# Tuning a minibinder against Acb1, swap by swap

The target was the anti-CBASS protein Acb1, or the portion of it given here: MFVIRELLNRNDLIEWAITEGFQEIVPATALHVTIGKFHDPNVGRRLVPAASDLTIRASQRRAVLDFGGIVVLAFGSVKLSRRHAEFRRAGMTWFYRDYTPHVSFALDGMDLRDIRPFDGRLCFGPEIFKPDPILDSLPTG

The starting design was an 81-residue minibinder: MESPLVRAAREFVASPAGRRLDGEKKAELSRAIRRLEREGSAEDVRRVGRILQAADMPAYQKFMEVLGVMLHSLEERARRQ

Backbone model:
């Protein structure tokens, strides 16, 4: 089970990505930020999903990064980092020491050095607790 | 266990449009699918996606929709490497 917020102004990010020349862009409805993942869904069920939207102010202090062939927009948010730490204290396991909020948006292998990161607002919806499609959708046998 | 991405690509290969592929293109796609099944990297997904995009836009769009559902799991795999 994992916890996301969907990107509500998804078309703004897609239009930016097209303008920057990305061609292998993920579907707009798949744009989100991940806050946590629970291998034991019972641990996650004790948490109350945040019901309010979360708007991240416009910023020029973002980065476009290549996460092993997945292009992401990395950004900062004190609120997301605090919520992630709350999940860690509730028993969430996380592979990395640090949490970097990001939106995965493309699979292009283009040179990212000259890309200017999207600097507009990032408007995220409420928290959604979703089944992990790989772990939770695998059939027995 | 066959991932949903591998399944989507194999469904295209078995489809009428996939069966009409030139033999060289079909062999290229089959190799890319086998690597995706074995390695599961974002590069493997991209390679299969590029071949599908060139071959059949509806198949590419379906494959990319499956990717959207699996994006978190693909990220985790990529970041562990």
């Amino acid at each position: 089970m994992f916890v996301i917020r969907e990107l509500l102004n998804r078309n703004d990010l897609i239009e930016w990505a097209i303008t920057e020349g990305f061609q292998e862009i993920v579907p707009a409805t798949a744009l989100h930020v991940t806050i946590g993942k629970f291998h034991d869904p019972n641990v996650g069920r004790r948490l109350v999903p945040a019901a309010s939207d979360l708007t991240i102010r416009a910023s020029q202090r973002r980065a476009v990064l290549d996460f092993g062939g997945i292009v992401v927009l990395a950004f900062g948010s004190v609120k997301l980092s605090r919520r992630h730490a709350e999940f860690r204290r509730a028993g969430m396991t996380w592979f990395y020491r640090d949490y970097t909020p990001h939106v995965s948006f493309a699979l292009d292998g283009m040179d990212l050095r000259d890309i200017r990161p999207f600097d507009g607002r990032l408007c995220f919806g409420p928290e959604i607790f979703k089944p992990d499609p790989i772990l939770d959708s695998l059939p027995t046998g | 266990m066959e991932s949903p991405l591998v399944r989507a690509a194999r469904e295209f290969v078995a489809s009428p449009a996939g069966r009409r592929l030139d033999g060289e293109k079909k062999a290229e796609l089959s190799r890319a699918i086998r690597r995706l099944e074995r390695e599961g990297s974002a590069e493997d997904v991209r390679r299969v996606g590029r071949i599908l995009q060139a071959a059949d836009m509806p198949a590419y769009q379906k494959f990319m929709e499956v990717l959207g559902v699996m994006l978190h799991s693909l990220e985790e795999r990529a970041r562990r490497q």

The site on Acb1 consisted mostly of strands and loops. The strands supplied nonpolar Phe2, Phe67 and Ile70 alongside polar Lys37, His102 and Ser104. The loops added acidic Glu24, the backbone of Gly68 and Gly69, and the hydrophobic or aromatic side chains of Val26, Pro27, Phe95, Tyr96 and Leu107. The binder met this surface mainly with helices 4 and 5.

Every structure and outcome described here was computed, and none was measured. Each variant was built from the running best, initially the starting design, and compared with it.

## 1. L67A/E75A

Predicted binding deteriorated sharply after L67A/E75A. On binder helix 5, Leu67 had rested against target Leu107, while Glu75 had touched target Ile70 and hydrogen-bonded to His102 and Ser104. The variant could not be placed reliably. Alanine offers little hydrophobic surface and no side-chain hydrogen bonds, so either loss could have been responsible. Neither swap was kept.

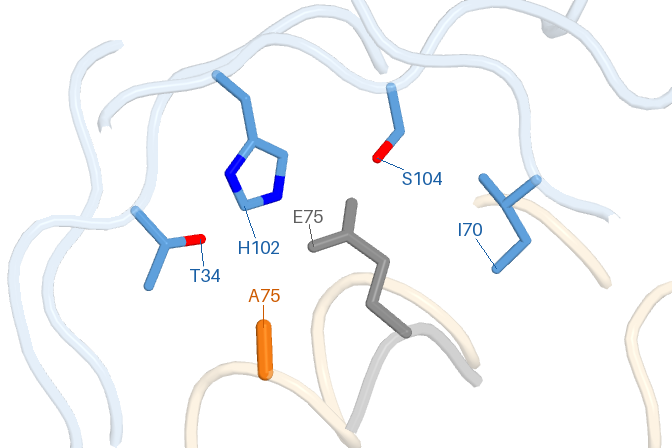
E75A laid onto the earlier design's pose, with the old side chain gray, the new one orange and target Thr34, Ile70, His102 and Ser104 blue. Throughout, dashed lines are the polar contacts of just the one model drawn; the description keeps to bonds found in a majority of the models.

## 2. R50N

The consequence of R50N was greatly weakened predicted binding. Arg50, on binder helix 4, had formed a salt bridge with target Glu24. Asparagine is shorter and uncharged, so it probably could not replace that pairing, though no dependable model of the complex emerged. Arg50 stayed.

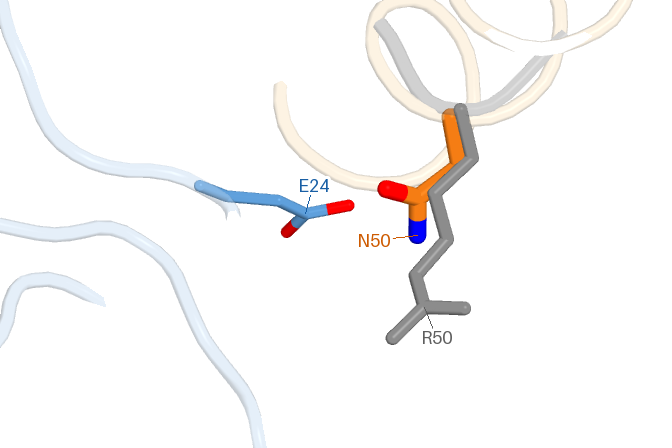
R50N laid onto the earlier design's pose, beside target Glu24.

## 3. A42S

With A42S, the expected affinity fell steeply. Ala42 of binder helix 4 had sat against target Gly69, and the serine version had no trustworthy placement. A hydroxyl group may have been costly in a close contact where it would have to shed water. The swap was dropped.

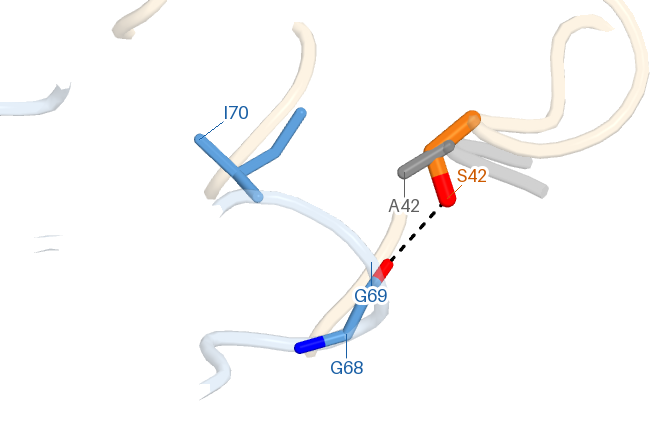
A42S near target Gly68, Gly69 and Ile70.

## 4. A42V/G68F

What A42V/G68F did was reduce predicted binding severely. Binder Ala42 had met target Gly69, and binder Gly68, on helix 5, had only grazed target Ala30. Both swaps added bulk, so crowding was plausible, but the uncertain structure and paired changes left the cause open. Both were discarded.

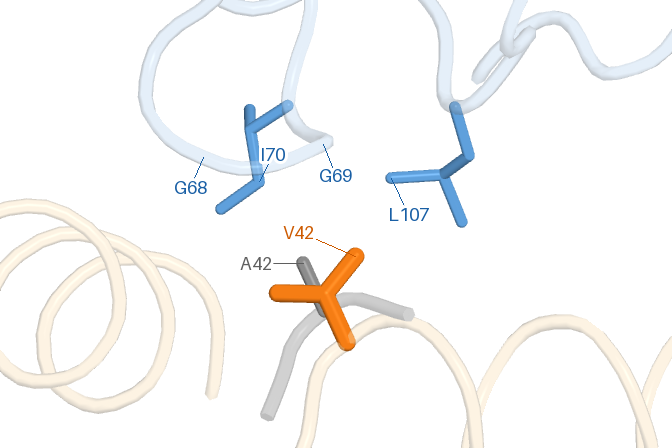
A42V near target Gly68, Gly69, Ile70 and Leu107.

## 5. V45F

Modelled binding deteriorated after V45F. Val45 on binder helix 4 had made a hydrophobic contact with target Leu107. Phenylalanine is also nonpolar, which suggested that its size or shape was the problem, although its position could not be established. Valine remained.

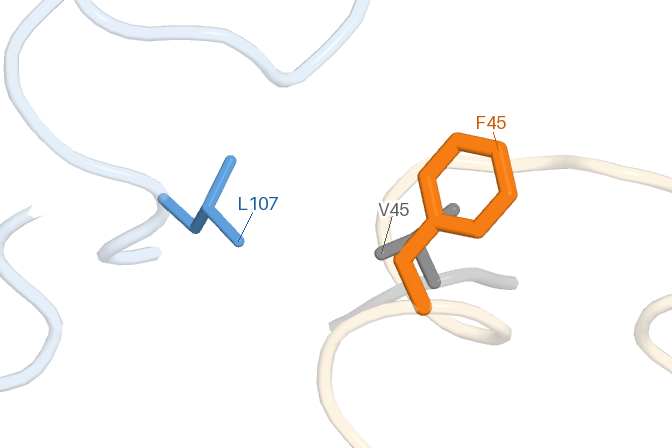
V45F beside target Leu107.

## 6. L74V

L74V resulted in weakened predicted binding. Leu74 on binder helix 5 had leaned on target Ile70, and the variant yielded no convincing complex. Valine has a shorter reach and is less favorable in a helix, and either property may have mattered. Leucine was retained.

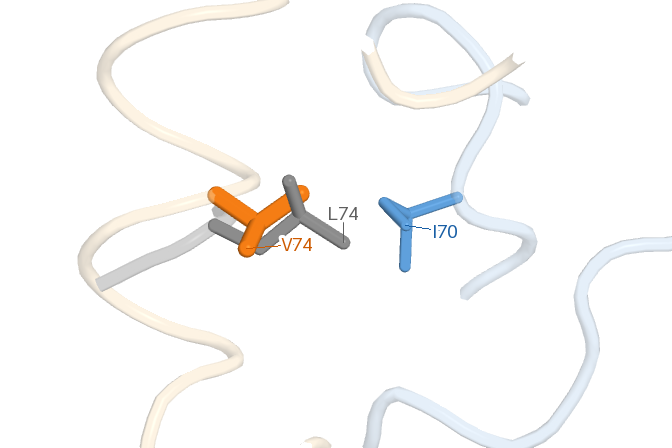
L74V beside target Ile70.

## 7. E76D

With E76D, the computed affinity stayed about where it was. Glu76 on binder helix 5 had touched target Phe95 and formed a salt bridge with Lys37. In a shifted pose, Asp76 kept the bridge and hydrogen-bonded to target Tyr96. Binder Leu71 also reached target His32, while binder Arg80 came near the like charge of Lys37. Gains and losses apparently balanced, and the starting design remained the running best.

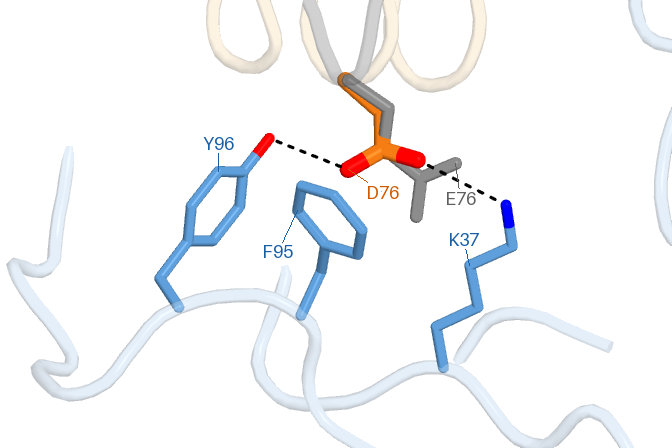
E76D among target Lys37, Phe95 and Tyr96.

## 8. Q53R

What Q53R did was boost predicted binding. Gln53 on binder helix 4 had scarcely reached target Glu24. Arg53 formed a salt bridge with it and a hydrogen bond to the backbone of target Gln23. The longer, positive side chain seemed to suit this acidic spot, even though binder Glu76 lost contact with target Phe95 and binder Arg80 approached target Lys37. This variant became the running best.

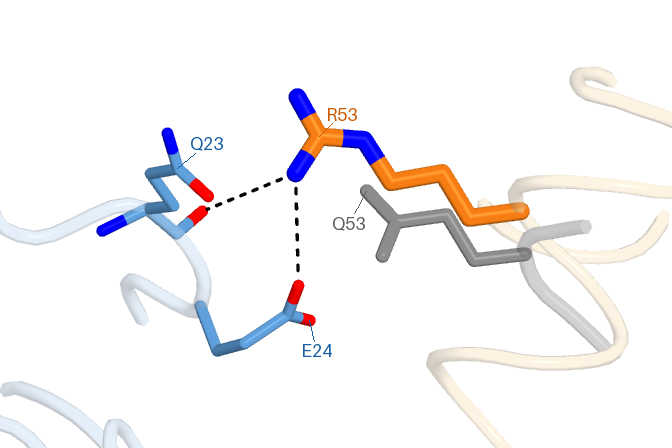
Q53R beside target Gln23 and Glu24.

## 9. R53E/E75A

After R53E/E75A, predicted binding deteriorated drastically. Binder Arg53 had engaged target Gln23 and Glu24, and binder Glu75 had hydrogen-bonded to target His102 and Ser104. No reliable arrangement was found. Repulsion between the new glutamate and target Glu24, the missing hydrogen bonds, or both could explain the decline. The Q53R design remained the running best.

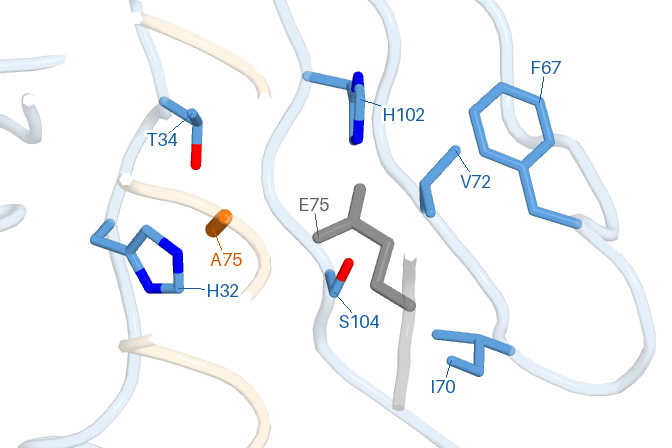
E75A laid onto the earlier design's pose, among target residues including Ile70, His102 and Ser104.

## 10. L74A

The consequence of L74A was much weaker modelled binding. The swap removed most of the binder side chain that had met target Ile70, and left the docking uncertain. Together with the milder decline for valine, this suggested that position 74 benefited from a sizeable hydrophobic residue. Leucine stayed.

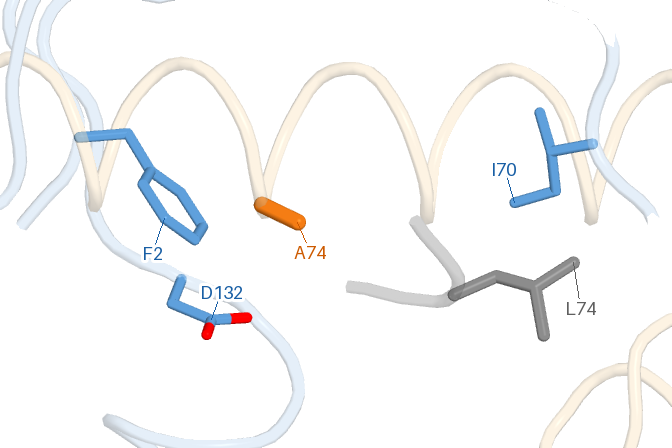
L74A laid onto the earlier design's pose, with target Phe2, Ile70 and Asp132.

## 11. G68D/L71Q

With G68D/L71Q, the predicted affinity fell a long way. On binder helix 5, Gly68 had skimmed target Ala30, and Leu71 had nestled against target Val26 and Ser104. The new contacts could not be assigned with confidence. Either a charge near Ala30 or a polar amide against Val26 might have been a poor match, and neither swap was carried forward.

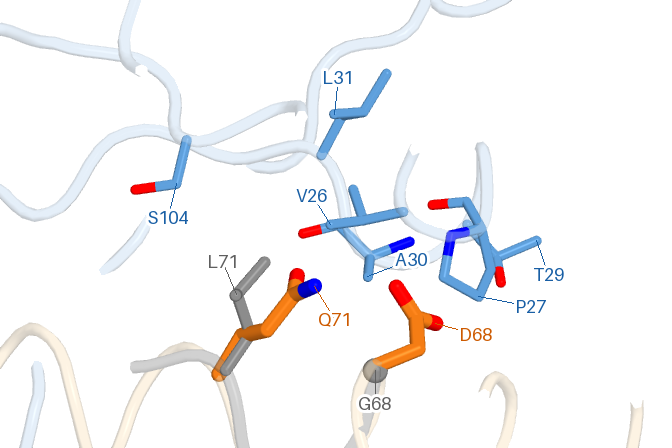
G68D/L71Q laid onto the earlier design's pose, near target Val26, Pro27, Ala30 and Ser104.

## 12. R46K/R79P

The effect of R46K/R79P was to reduce predicted binding. On binder helix 4, Lys46 kept arginine's hydrogen bond to the target Leu107 backbone and added one to Gly69. Near the end of helix 5, Pro79 gave up arginine's contacts with target Phe67 and Tyr96 for a backbone hydrogen bond with target Gly68, and binder Arg80 left target Phe95. Lost aromatic contacts or proline's strain on the helix may have outweighed the gains, but the swaps were not tested separately. Both were dropped.

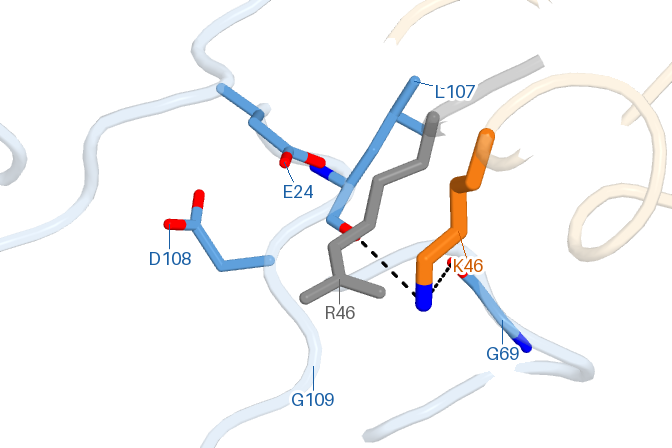
R46K with target Glu24, Gly69, Leu107, Asp108 and Gly109.

## 13. L67W/E75V

Computed binding deteriorated greatly after L67W/E75V. Binder Leu67 had lightly brushed target Val26 and Leu107, while binder Glu75 had hydrogen-bonded to target His102 and Ser104. Valine's side chain cannot make those bonds, and tryptophan may have been too bulky, but there was no credible structure to consult. The running best was unchanged.

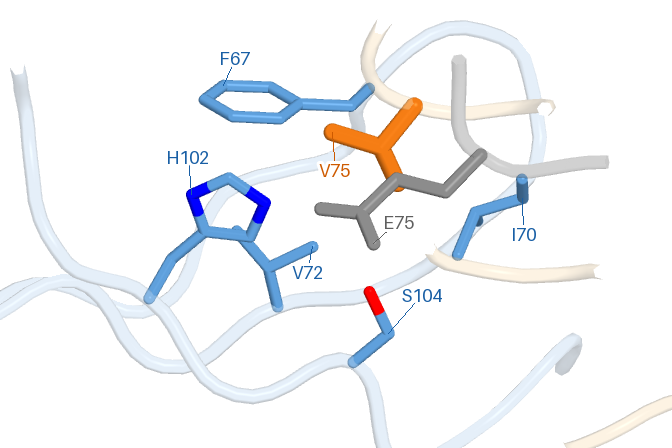
E75V among target Phe67, Ile70, Val72, His102 and Ser104.

## 14. G49A

G49A resulted in strengthened predicted binding. Gly49 on binder helix 4 had made no consistent target contact, and Ala49 only just reached target Glu24, so contacts explained little. Alanine favors helices more than glycine does, and may have steadied the segment carrying binder Arg46, Arg50 and Arg53. The running best now held G49A/Q53R.

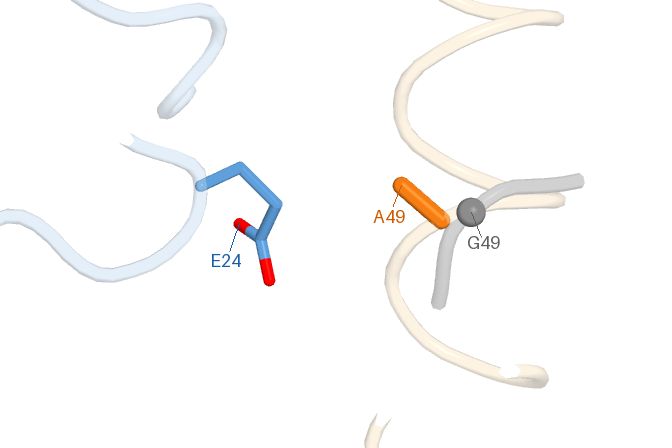
G49A beside target Glu24.

## 15. R79W

With R79W, the expected affinity was roughly unchanged. Binder Trp79 kept arginine's contacts with target Phe67 and Tyr96, reached His102 and made a backbone hydrogen bond to Tyr96. Meanwhile, binder Glu75 lost its contact and hydrogen bond with target His102. The large ring seemed to trade one interaction for another, and the swap was not adopted.

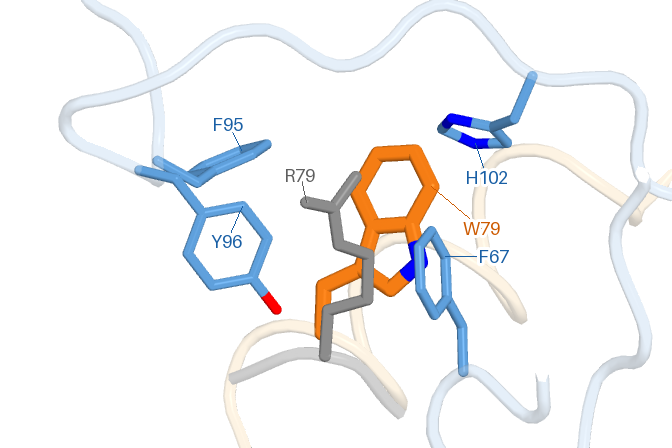
R79W among target Phe67, Phe95, Tyr96 and His102.

## 16. H72F/S73V

What H72F/S73V did was cut predicted binding heavily. On binder helix 5, His72 had touched target Phe2 and hydrogen-bonded to Thr34. Phe72 lost that bond while spreading across target Phe2, Ile4, His32 and Lys130. Binder Ser73 had been marginally close to target Asp132 and Ile134, whereas Val73 met Pro133.

On helix 4, binder Val45 and Arg46 lost contact with target Leu107 and Asp108, respectively. The added hydrophobic contact may thus have come at the expense of the fit elsewhere. Neither swap was kept.

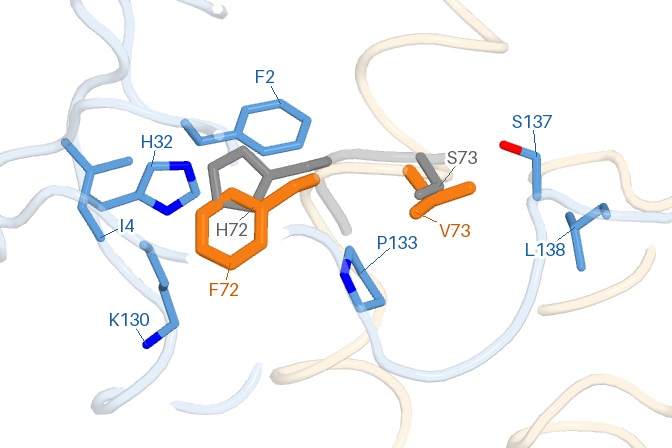
H72F/S73V with target residues including Phe2, Ile4, His32, Lys130 and Pro133.

## 17. E65S

Predicted binding deteriorated sharply after E65S. Glu65 on binder helix 5 had lain against target Pro27, which the shorter serine hardly reached, and binder Arg46 lost its packing against target Glu24. These modest changes did not fully explain so large a decline. Glu65 stayed.

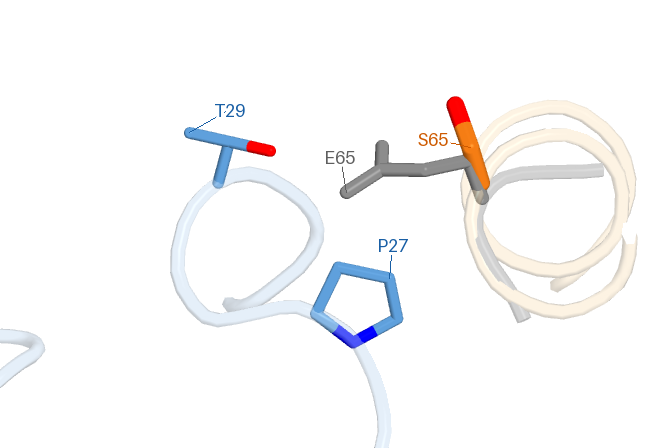
E65S beside target Pro27 and Thr29.

## 18. A42I/M70H

The consequence of A42I/M70H was strengthened predicted binding. Binder Ile42 kept alanine's contact with target Gly69 and extended to Ile70. On binder helix 5, His70 only grazed target Ile134, as methionine had. Target Ile70 now met binder Ala78 in place of Leu74 and Glu75, and binder Val45 parted from target Leu107. Hydrophobic repacking around Ile70 was a plausible explanation, although neither swap was tested alone. Both entered the running best.

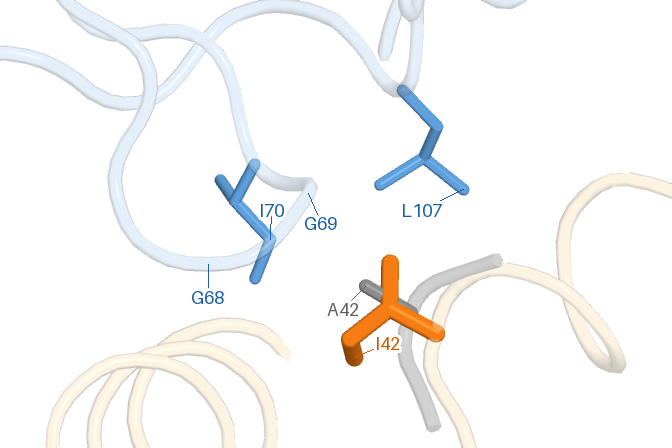
A42I near target Gly68, Gly69, Ile70 and Leu107.

## The resulting design and what Acb1 asked of it

The overall best carried A42I/G49A/Q53R/M70H. Its interface was modelled with confidence, and its predicted binding was far better than that of the starting design.

Its sequence was: MESPLVRAAREFVASPAGRRLDGEKKAELSRAIRRLEREGSIEDVRRVARILRAADMPAYQKFMEVLGVHLHSLEERARRQ

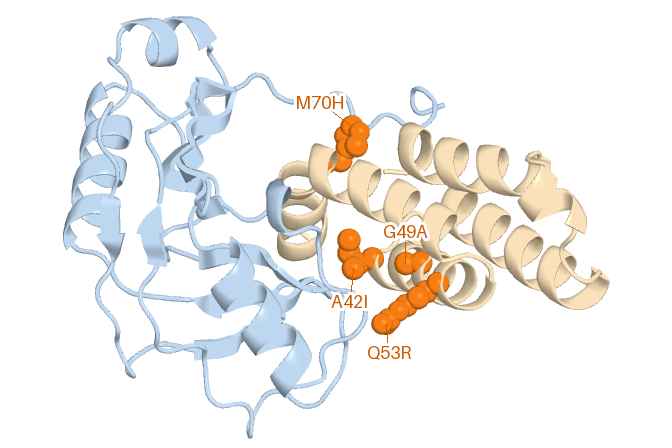
The whole final complex, with the target pale blue, the binder pale orange and the side chains that differ from the start as orange spheres.

On binder helix 4, the predictions favored long, positive side chains facing target Glu24. Arginine was preferred over a neutral amide at both 50 and 53, although in the final model Arg46 held the salt bridge and also hydrogen-bonded to the target Leu107 backbone. Alanine was favored over glycine at 49. Position 42 appeared to suit a nonpolar residue against target Gly69 and Ile70, with isoleucine supported only in combination with M70H.

On binder helix 5, the favored designs combined leucines at 67, 71 and 74 with well-placed polar groups. Binder Glu75 hydrogen-bonded to target His102 and Ser104, and every variant lacking it fared far worse, though each carried another swap too. The predictions also favored keeping binder Glu65, and the His72/Ser73 pair near target Phe2. They accepted either acidic residue at 76 opposite target Lys37, and arginine or tryptophan at 79 against target Phe67 and Tyr96.

The predictions argued against serine at binder positions 42 or 65, phenylalanine at 45 and a smaller side chain at 74. Less directly, paired swaps warned against bulk or charge at 68, an acid at 53, glutamine at 71 and proline at 79. Extra contacts alone did not ensure better predicted binding, so each gain had to be weighed against what it displaced.